# A nanobody against a ubiquinol-cytochrome C chaperone, one variant at a time

The target is a ubiquinol-cytochrome C chaperone from Alphaproteobacteria, and the binder is a nanobody. Residues are numbered sequentially along each chain as shown.

Target sequence: MFWKRWFKQNTDEQSVHELYAAAVAQARQPGFYRDFAVPDTLDGRFDMIVLHVFLLVNRLSGKGEAAARQAQALFDLLFADMDQSLREMGVGDLSVGKKIKTMAAAFYGRSAAYRDALKSGDEGALRAALSRNIFPEGGADERQIGALAAYVRRVYEGLETQPIETLMTGKADFGAAPSMSEPSVREAAPEEAKETL

Starting nanobody: QVQLQESGGGLVQAGGSLRLSCAASGIDFDYTILAWYRQTPGKQRERIAIIIGPRTTYYVDSVKGRFTISRDDAKNTMYLQMNSLIPEDTAVYYCNLEDFRTGKGEEFWGRGTQVTVSS

The two are predicted to dock like this:
Amino acid sequence: MFWKRWFKQNTDEQSVHELYAAAVAQARQPGFYRDFAVPDTLDGRFDMIVLHVFLLVNRLSGKGEAAARQAQALFDLLFADMDQSLREMGVGDLSVGKKIKTMAAAFYGRSAAYRDALKSGDEGALRAALSRNIFPEGGADERQIGALAAYVRRVYEGLETQPIETLMTGKADFGAAPSMSEPSVREAAPEEAKETL
Amino acid sequence: QVQLQESGGGLVQAGGSLRLSCAASGIDFDYTILAWYRQTPGKQRERIAIIIGPRTTYYVDSVKGRFTISRDDAKNTMYLQMNSLIPEDTAVYYCNLEDFRTGKGEEFWGRGTQVTVSS
């Protein structure tokens, strides 16, 4: 028999914090910065947190009101964490609000692009969104962007196989740490490879 | 069709309170940023409060501590609680929604509601 306790009227705050912590922990994996050329800067670290929070929010999408509230609570934690980080860096109160609004607009725009590319299966669109959002100044070659795209698709597909009840308790498995030996990078067969933008 | 409708404006004595509402139709609050603006005669429209999530809110200094922005996604409605009102708060108040569903930030505006604070 299926337990309905995980569909609470209100989102469990501990489970939301655990999901957010898991996303942050995965986003800090060294492979993103050393192997995939993600800039090891405030912006690059934020981009990786955004990417992993997006993957969780996307998995929770369309799974009922409790899941929708949990997804919103993940956004709230992301921006609260960014507010705290900016203040710890000495950003003044007036500037924090402007910066957070700009970051939220970027997050929503990036999330829409990632969602559309993953839903359509358009590898070129996914690579273009990652390149634009994470490498606006360049610094990654096609192989590195491809490895990141393969990582994102693996996590996307892996989360789809995890029971929604498990995510609602605060548990998500992102799988292996990122590496250049991602299967689709190693399988660079012509029929599966698409030209990048 | 997206429509935003403000309500709750009116005349109030200094020191009083008002609660403004902004009801949205034709859109939900997913992938949106919501704000309140006001415009006094002879001045440019000013954003006074913004809400990104229930705990992610920002205010201009002139209203901080007196005004509270909130949203109720289930009712598709944003609010502005205005306490300790002063005559300088007299303005037309507008709700604003930026929709990022397509990634471009399409803006929508309400028609405005008058708030008048008398001494």

Every structure here, and every change in binding, comes from a structure prediction model's view of the interface; nothing is measured in the lab.

## Y31F and R101K

Our first variant makes two replacements, Y31F in CDR1 and R101K in CDR3, and its predicted affinity is higher than that of the starting design. In the start, the binder's Tyr31 lies against the target's Tyr108 and hydrogen-bonds to the target's Arg115. Phe31 gives up that hydrogen bond but packs more widely, against Tyr108, Ser111, Ala112 and Arg115. Binder Arg101 has a hydrogen bond from its backbone to target Arg115; Lys101 keeps only slight contacts with Ala112, Arg115 and Asp116. The broader packing of Phe31 may help, but the two replacements arrive together, so neither earns the credit alone. Both are carried into the working design.

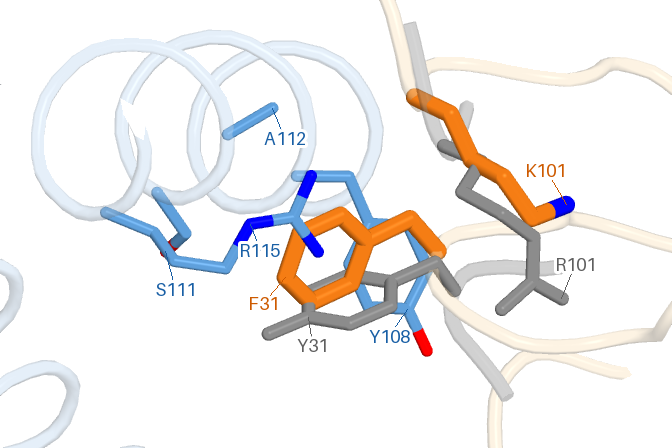
Close-up of Y31F and R101K, with the old side chains in gray, the new ones in orange, and the target's Tyr108, Ser111, Ala112 and Arg115 in blue. In every panel, a dashed line is a polar contact in that particular model; the text counts only contacts that most of the models share.

## R55T and Y58M

Now two replacements in CDR2, R55T and Y58M. This variant is predicted to bind far worse, and the working design stays as it is. Arg55 packs against the target's Asp76, while Thr55 only grazes Ala80. Tyr58 hydrogen-bonds to the target's Asp83 and packs against Gly97 and Ile100; Met58 keeps the packing and loses the hydrogen bond. Elsewhere, the binder's Ile33 loses its packing against Ala105 and Tyr108, although its Lys64 gains a salt bridge with Asp93. A likely factor is that methionine has no hydroxyl group to offer Asp83, but the loss of Arg55 could matter too.

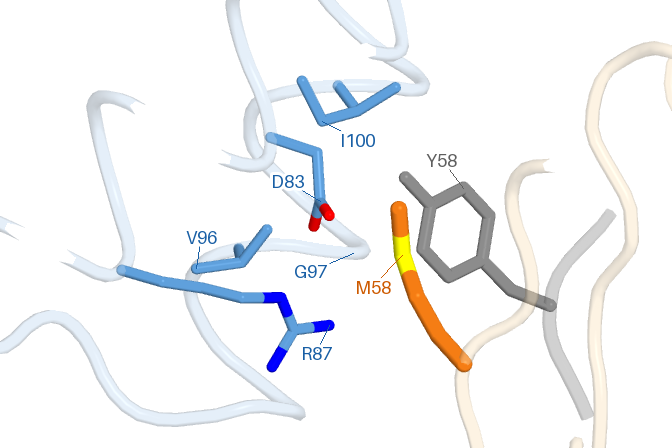
Close-up of Y58M, with the target's Asp83, Arg87, Val96, Gly97 and Ile100.

## F31Y and F100Y

Here the replacements are F31Y, which restores the original CDR1 residue, and F100Y in CDR3. The modelled interaction gets stronger, and both replacements are carried forward. Tyr31 packs against the target's Tyr108 and Ser111, a smaller set than Phe31 had. Tyr100 sits against Ala105 and Tyr108, exactly as Phe100 did. The binder's Ile52 also gains packing against the target's Lys101. These contacts don't really explain the gain, and the pair can't be separated. What we can say is that both positions keep an aromatic ring.

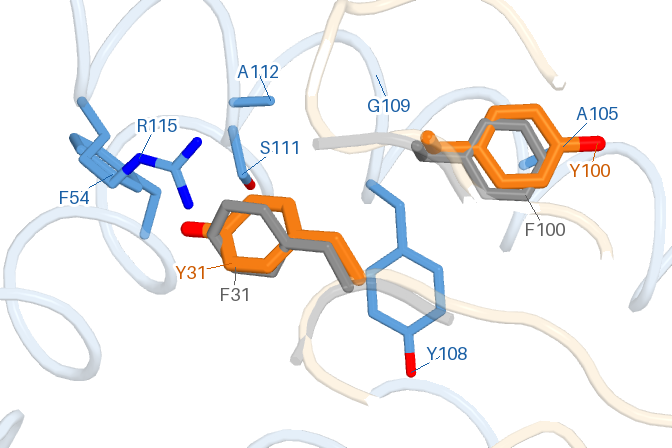
Close-up of F31Y and F100Y, with the target's Phe54, Ala105, Tyr108, Gly109, Ser111, Ala112 and Arg115.

## G53R

A single replacement in CDR2, G53R, is computed to be unfavorable, so it is not kept. Gly53 makes only slight contact with the target's Gln72 and Asp76. Arg53 reaches Phe75 and packs there, and the neighboring Ile52 gains a hydrogen bond from its backbone to Tyr108. On paper, then, the variant gains contacts and loses little. The contacts don't explain the result, and it's a useful warning: more contact doesn't always mean better predicted binding.

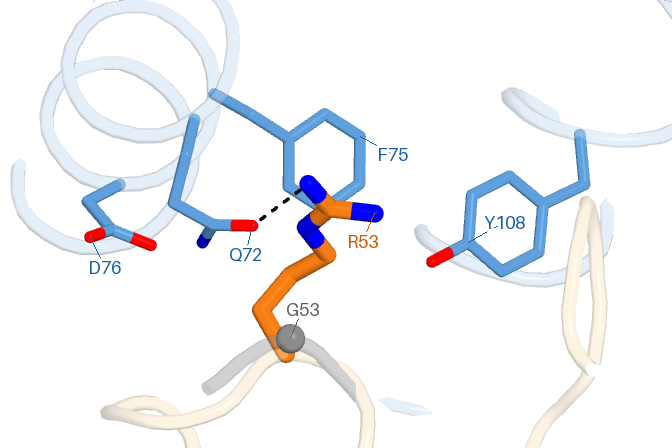
Close-up of G53R, with the target's Gln72, Phe75, Asp76 and Tyr108.

## T32V and Y58D

This variant combines T32V in CDR1 with Y58D in CDR2, and it is predicted to weaken binding by a large margin. The working design is unchanged. Residue 32 brushes the target's Tyr108 whether it is threonine or valine. At position 58 much more changes: tyrosine's hydrogen bond to Asp83 and its packing against Val96 and Ile100 disappear. The side chain of Asp58 instead hydrogen-bonds to the backbone of Gly97, and packs there. Putting a negative charge near the target's own Asp83 is probably unwelcome, though this pair alone can't prove that position 58 is to blame.

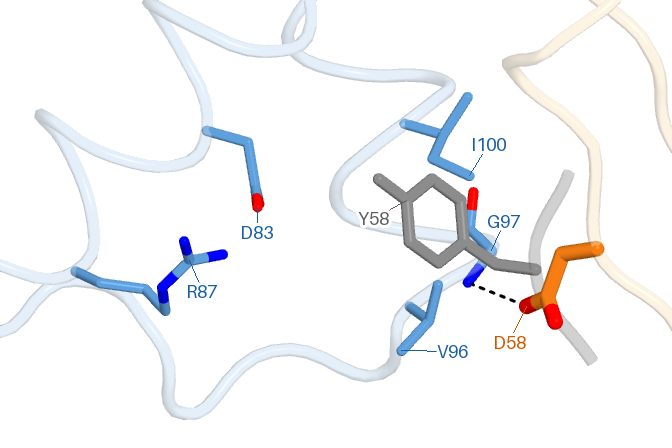
Close-up of Y58D, with the target's Asp83, Arg87, Val96, Gly97 and Ile100.

## G103E

Back to CDR3 for G103E, which is predicted to strengthen binding and joins the working design. Gly103 has only slight contacts with the target's Gly109 and Ala112. Glu103 packs against Gly109 and Ala113 and forms a salt bridge with the target's Arg132. Tyr31 loses its packing against Ser111 along the way. The likely reason for the gain is simple: a negative side chain now meets a positive one, where glycine had no side chain to offer.

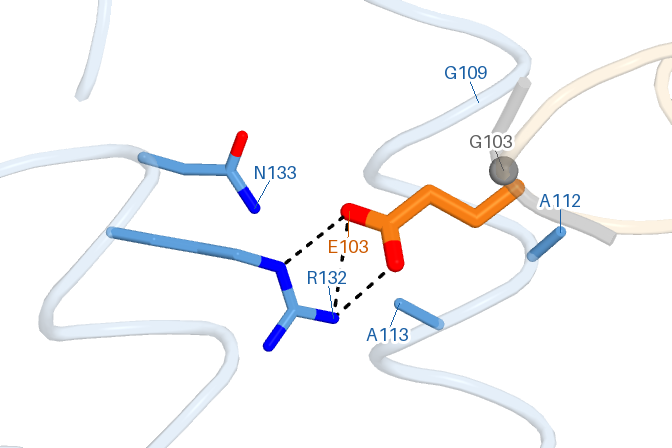
Close-up of G103E, with the target's Gly109, Ala112, Ala113, Arg132 and Asn133.

## I52V and Y100L

Two replacements again: I52V in CDR2 and Y100L in CDR3. Predicted affinity is far lower, and neither is kept. Before the change, Ile52 packs against the target's Phe79, Ile100, Lys101 and Ala104, and the binder's Tyr100 packs against Ala105 and Tyr108. Afterwards, the model can't place either new side chain reliably, so there are no new contacts to compare. Valine is smaller than isoleucine, and leucine lacks tyrosine's ring; either loss might contribute, and this variant doesn't tell us which.

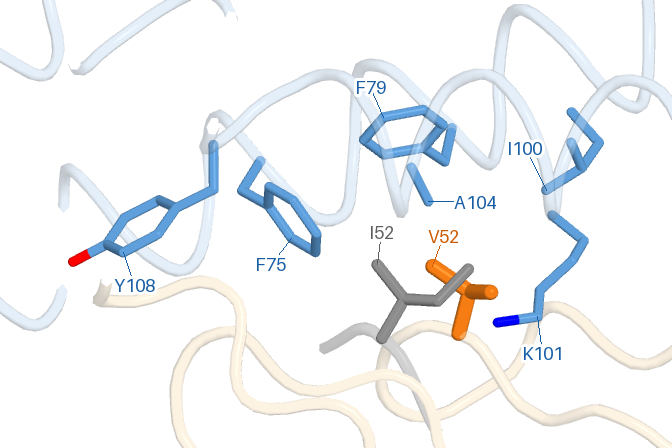
Close-up of I52V, with the target's Phe75, Phe79, Ile100, Lys101, Ala104 and Tyr108.

## K101R and E103Q

Both replacements here are in CDR3: K101R, which brings back the original arginine, and E103Q. The variant is predicted to bind worse, and the working design keeps Lys101 and Glu103. Lys101 has a backbone hydrogen bond to the target's Arg115, which Arg101 loses, leaving a slight contact with Ala112. Gln103 hydrogen-bonds to Arg132 and Asn133 and packs against Gly109 and Arg132, but the salt bridge is gone. Tyr31 even gains packing against Ser111 and Ala112. Glutamine's lack of charge beside Arg132 may be the cost, with the caveat that residue 101 changes too.

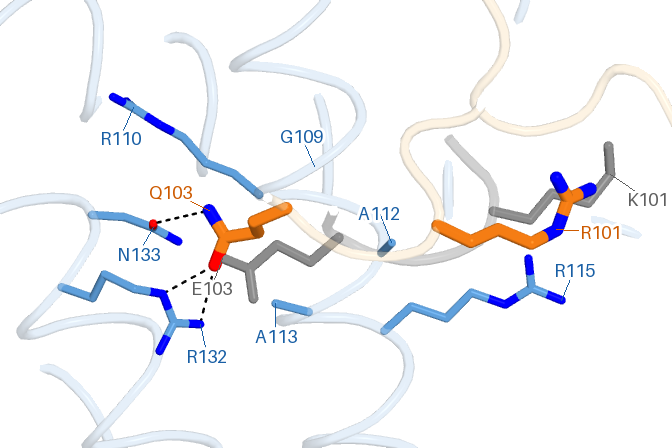
Close-up of E103Q and K101R, with the target's Gly109, Arg110, Ala112, Ala113, Arg115, Arg132 and Asn133.

## Y31N and Y58G

This variant replaces two tyrosines, with Y31N in CDR1 and Y58G in CDR2. It is computed to be strongly unfavorable, and the working design stands. Tyr31 packs against the target's Phe75 and Tyr108; Asn31 holds on to Tyr108 only. Tyr58 has its hydrogen bond to Asp83 and its packing against Val96, Gly97 and Ile100, while Gly58 merely brushes Val96 and Ile100. Losing two aromatic side chains probably strips away much of the packing, but the cost can't be divided between them here.

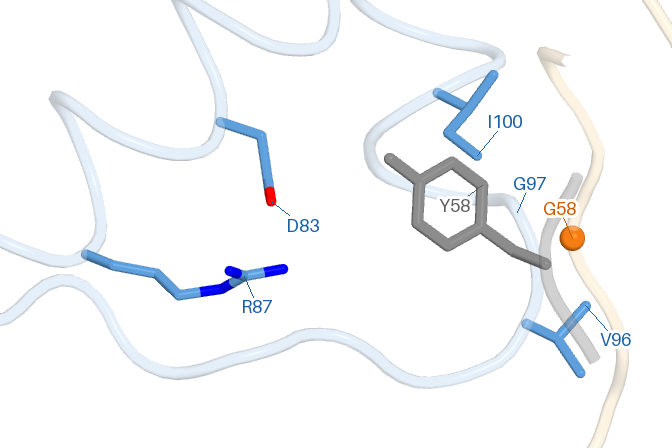
Close-up of Y58G, with the target's Asp83, Arg87, Val96, Gly97 and Ile100.

## Y58D

Now Y58D on its own, without the CDR1 change that accompanied it earlier. The modelled interaction gets much weaker, and tyrosine stays. This isolates the position: Y58D is enough by itself for a large predicted loss. The hydrogen bond to the target's Asp83 and the packing against Val96 and Ile100 vanish, leaving a slight contact with Gly97. The binder's Pro54 gains packing against Asp76, which evidently doesn't compensate. As before, a small, negative side chain looks like a poor substitute for a large aromatic one next to Asp83.

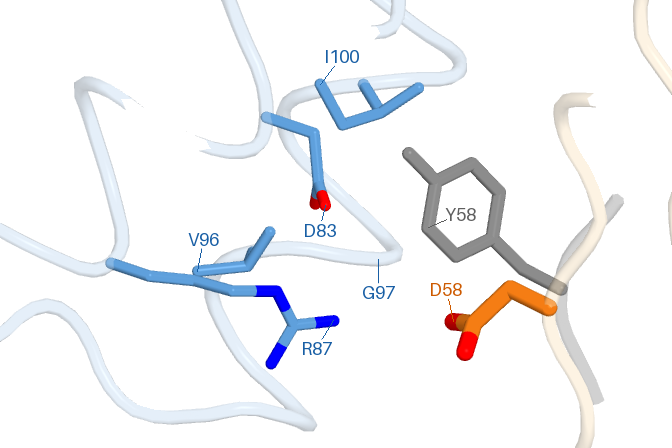
Close-up of Y58D alone, with the target's Asp83, Arg87, Val96, Gly97 and Ile100.

## D30M

In CDR1, D30M is computed to be favorable, and Met30 enters the working design. Asp30 has no steady contact with the target. Met30 packs against the target's Ala68, Ala71 and Gln72. The inference is that a long, nonpolar side chain finds a use for the alanine surface that a short, charged one doesn't.

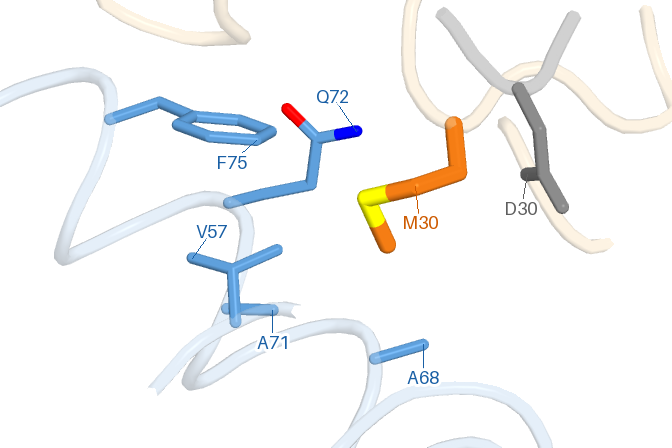
Close-up of D30M, with the target's Val57, Ala68, Ala71, Gln72 and Phe75.

## P54G and Y58N

Two CDR2 replacements, P54G and Y58N, give a variant with lower predicted affinity, so neither is carried forward. Pro54 packs against the target's Gln72; Gly54 instead makes a backbone hydrogen bond to Asp76. Asn58 uses its side chain to hydrogen-bond to the backbone of Asp93 and packs against Gly97, but tyrosine's bond to Asp83 and its contacts with Val96 and Ile100 are gone. The binder's Lys64 gains a salt bridge with Asp93 and its Arg71 a hydrogen bond to Gln72, while Ile52 loses Tyr108 and Thr56 loses a hydrogen bond to Asp76. Asparagine is polar but lacks the ring, which may be part of the problem; the role of P54G stays open.

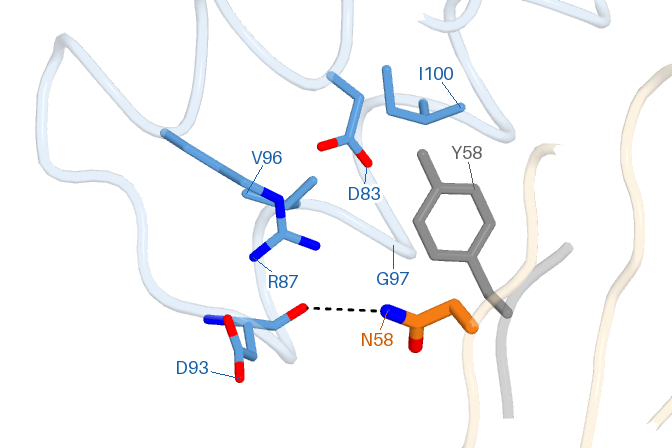
Close-up of Y58N, with the target's Asp83, Arg87, Asp93, Val96, Gly97 and Ile100.

## M30I and T56W

This pair is M30I in CDR1 and T56W in CDR2. It is predicted to bind worse, and the working design is unchanged. Met30's contacts with the target's Ala68, Ala71 and Gln72 give way to packing of Ile30 against Phe75. Thr56 hydrogen-bonds to Asp76 and packs against Phe79. Trp56 drops the Asp76 bonds, packs against Phe79, Gly97 and Ile100, and hydrogen-bonds to Asp83. But Tyr58 loses its own bond to Asp83 and its packing against Ile100. The bulky tryptophan seems to take over its neighbor's contacts rather than add to them, although M30I may also contribute.

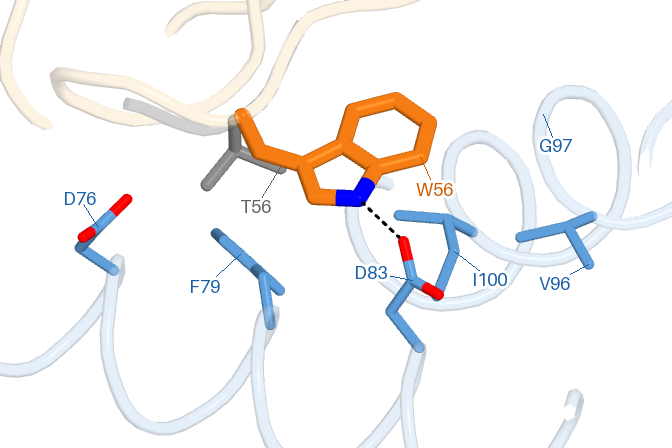
Close-up of T56W, with the target's Asp76, Phe79, Asp83, Val96, Gly97 and Ile100.

## K101D

K101D in CDR3 leaves predicted affinity about the same, and the working design keeps its lysine. The backbone hydrogen bond to the target's Arg115 survives, and Asp101 adds a salt bridge with that same arginine. Ile52 also gains a backbone hydrogen bond to Tyr108. Opposite charges should suit each other, yet no clear benefit appears, and the contacts don't say why.

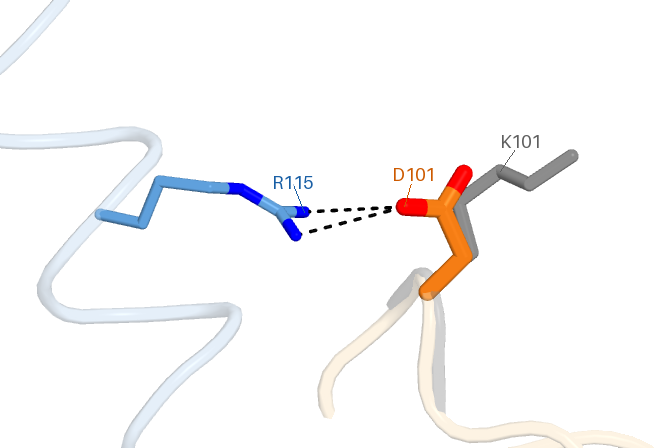
Close-up of K101D, with the target's Arg115.

## Y31G

Y31G tests the CDR1 tyrosine alone, and it is predicted to bind far worse. Tyr31 stays. It packs against the target's Val57, Phe75 and Tyr108, whereas Gly31 has only a slight contact with Tyr108. Ile52 also loses packing against Lys101 and Tyr108, and Thr56 loses a hydrogen bond to Asp76. The most likely reason is the missing aromatic side chain, since glycine leaves nothing to fill its place.

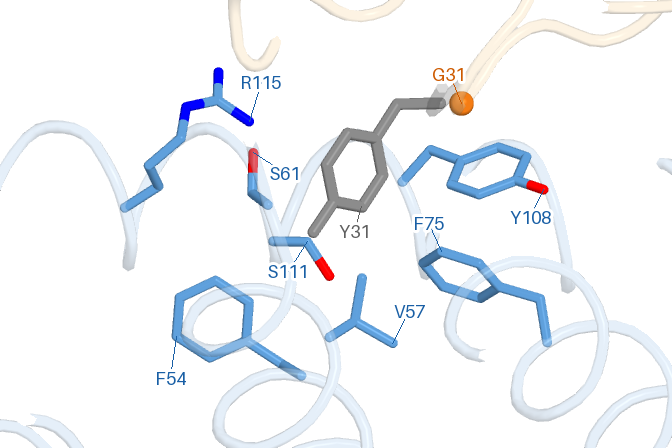
Close-up of Y31G, with the target's Phe54, Val57, Ser61, Phe75, Tyr108, Ser111 and Arg115.

## Y100V

Y100V, a single replacement in CDR3, is predicted to weaken binding severely, and it is set aside. Tyr100 packs against the target's Ala105 and Tyr108; the model finds no dependable position for Val100. Valine is smaller and has no ring, which plausibly leaves this spot without its anchor.

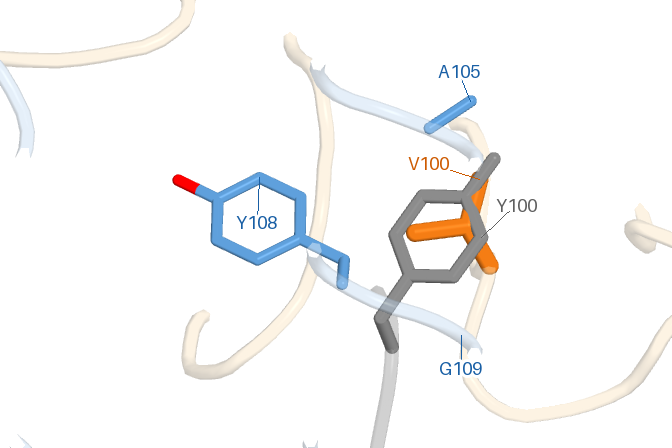
Close-up of Y100V, with the target's Ala105, Tyr108 and Gly109.

## The design that emerges

The overall best is the working design that gained D30M. It differs from the start by D30M, F100Y, R101K and G103E, with Tyr31 back in place, and its predicted affinity is far higher than the start's.

Final nanobody: QVQLQESGGGLVQAGGSLRLSCAASGIDFMYTILAWYRQTPGKQRERIAIIIGPRTTYYVDSVKGRFTISRDDAKNTMYLQMNSLIPEDTAVYYCNLEDYKTEKGEEFWGRGTQVTVSS

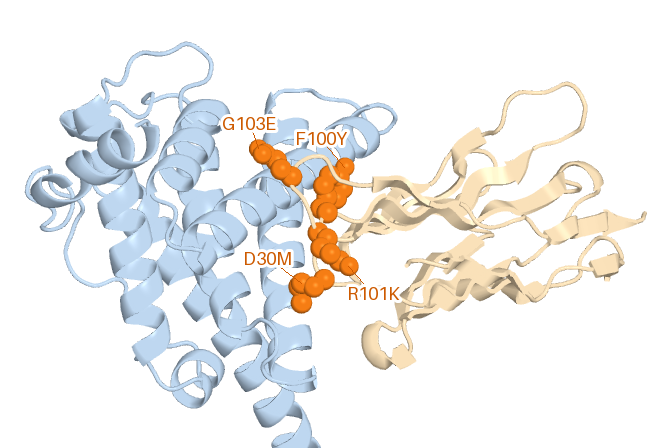
The whole final complex, with the target in pale blue, the binder in pale orange, and the side chains that differ from the start as orange spheres.

## What this target wants from a binder

The predictions favor aromatic side chains at three binder positions. Position 58 wants tyrosine, which pairs a hydrogen bond to the target's Asp83 with packing against Val96, Gly97 and Ile100. Every variant that replaces it is predicted to bind worse, and Y58D does so alone. Position 31 wants a ring against the target's Tyr108: phenylalanine and tyrosine both appear in improved designs, while glycine alone is costly. Position 100 follows the same pattern, with valine alone costly.

Around these, the predictions favor a long nonpolar side chain at position 30, over Ala68 and Ala71, and a negative one at position 103, facing Arg132. Position 101 looks more tolerant, since lysine and aspartate come out about equal.

Some lessons stay tentative. Ile52, Arg55, Pro54 and Thr56 all touch the target, but each was changed only alongside another residue. Ile33, Ile50 and Glu98 also make contacts, and were never tested.

What to avoid is clearer: small or negative side chains at position 58, loss of the ring at 31 or 100, and arginine at 53. Be wary, too, of bulk at 56 that may displace Tyr58.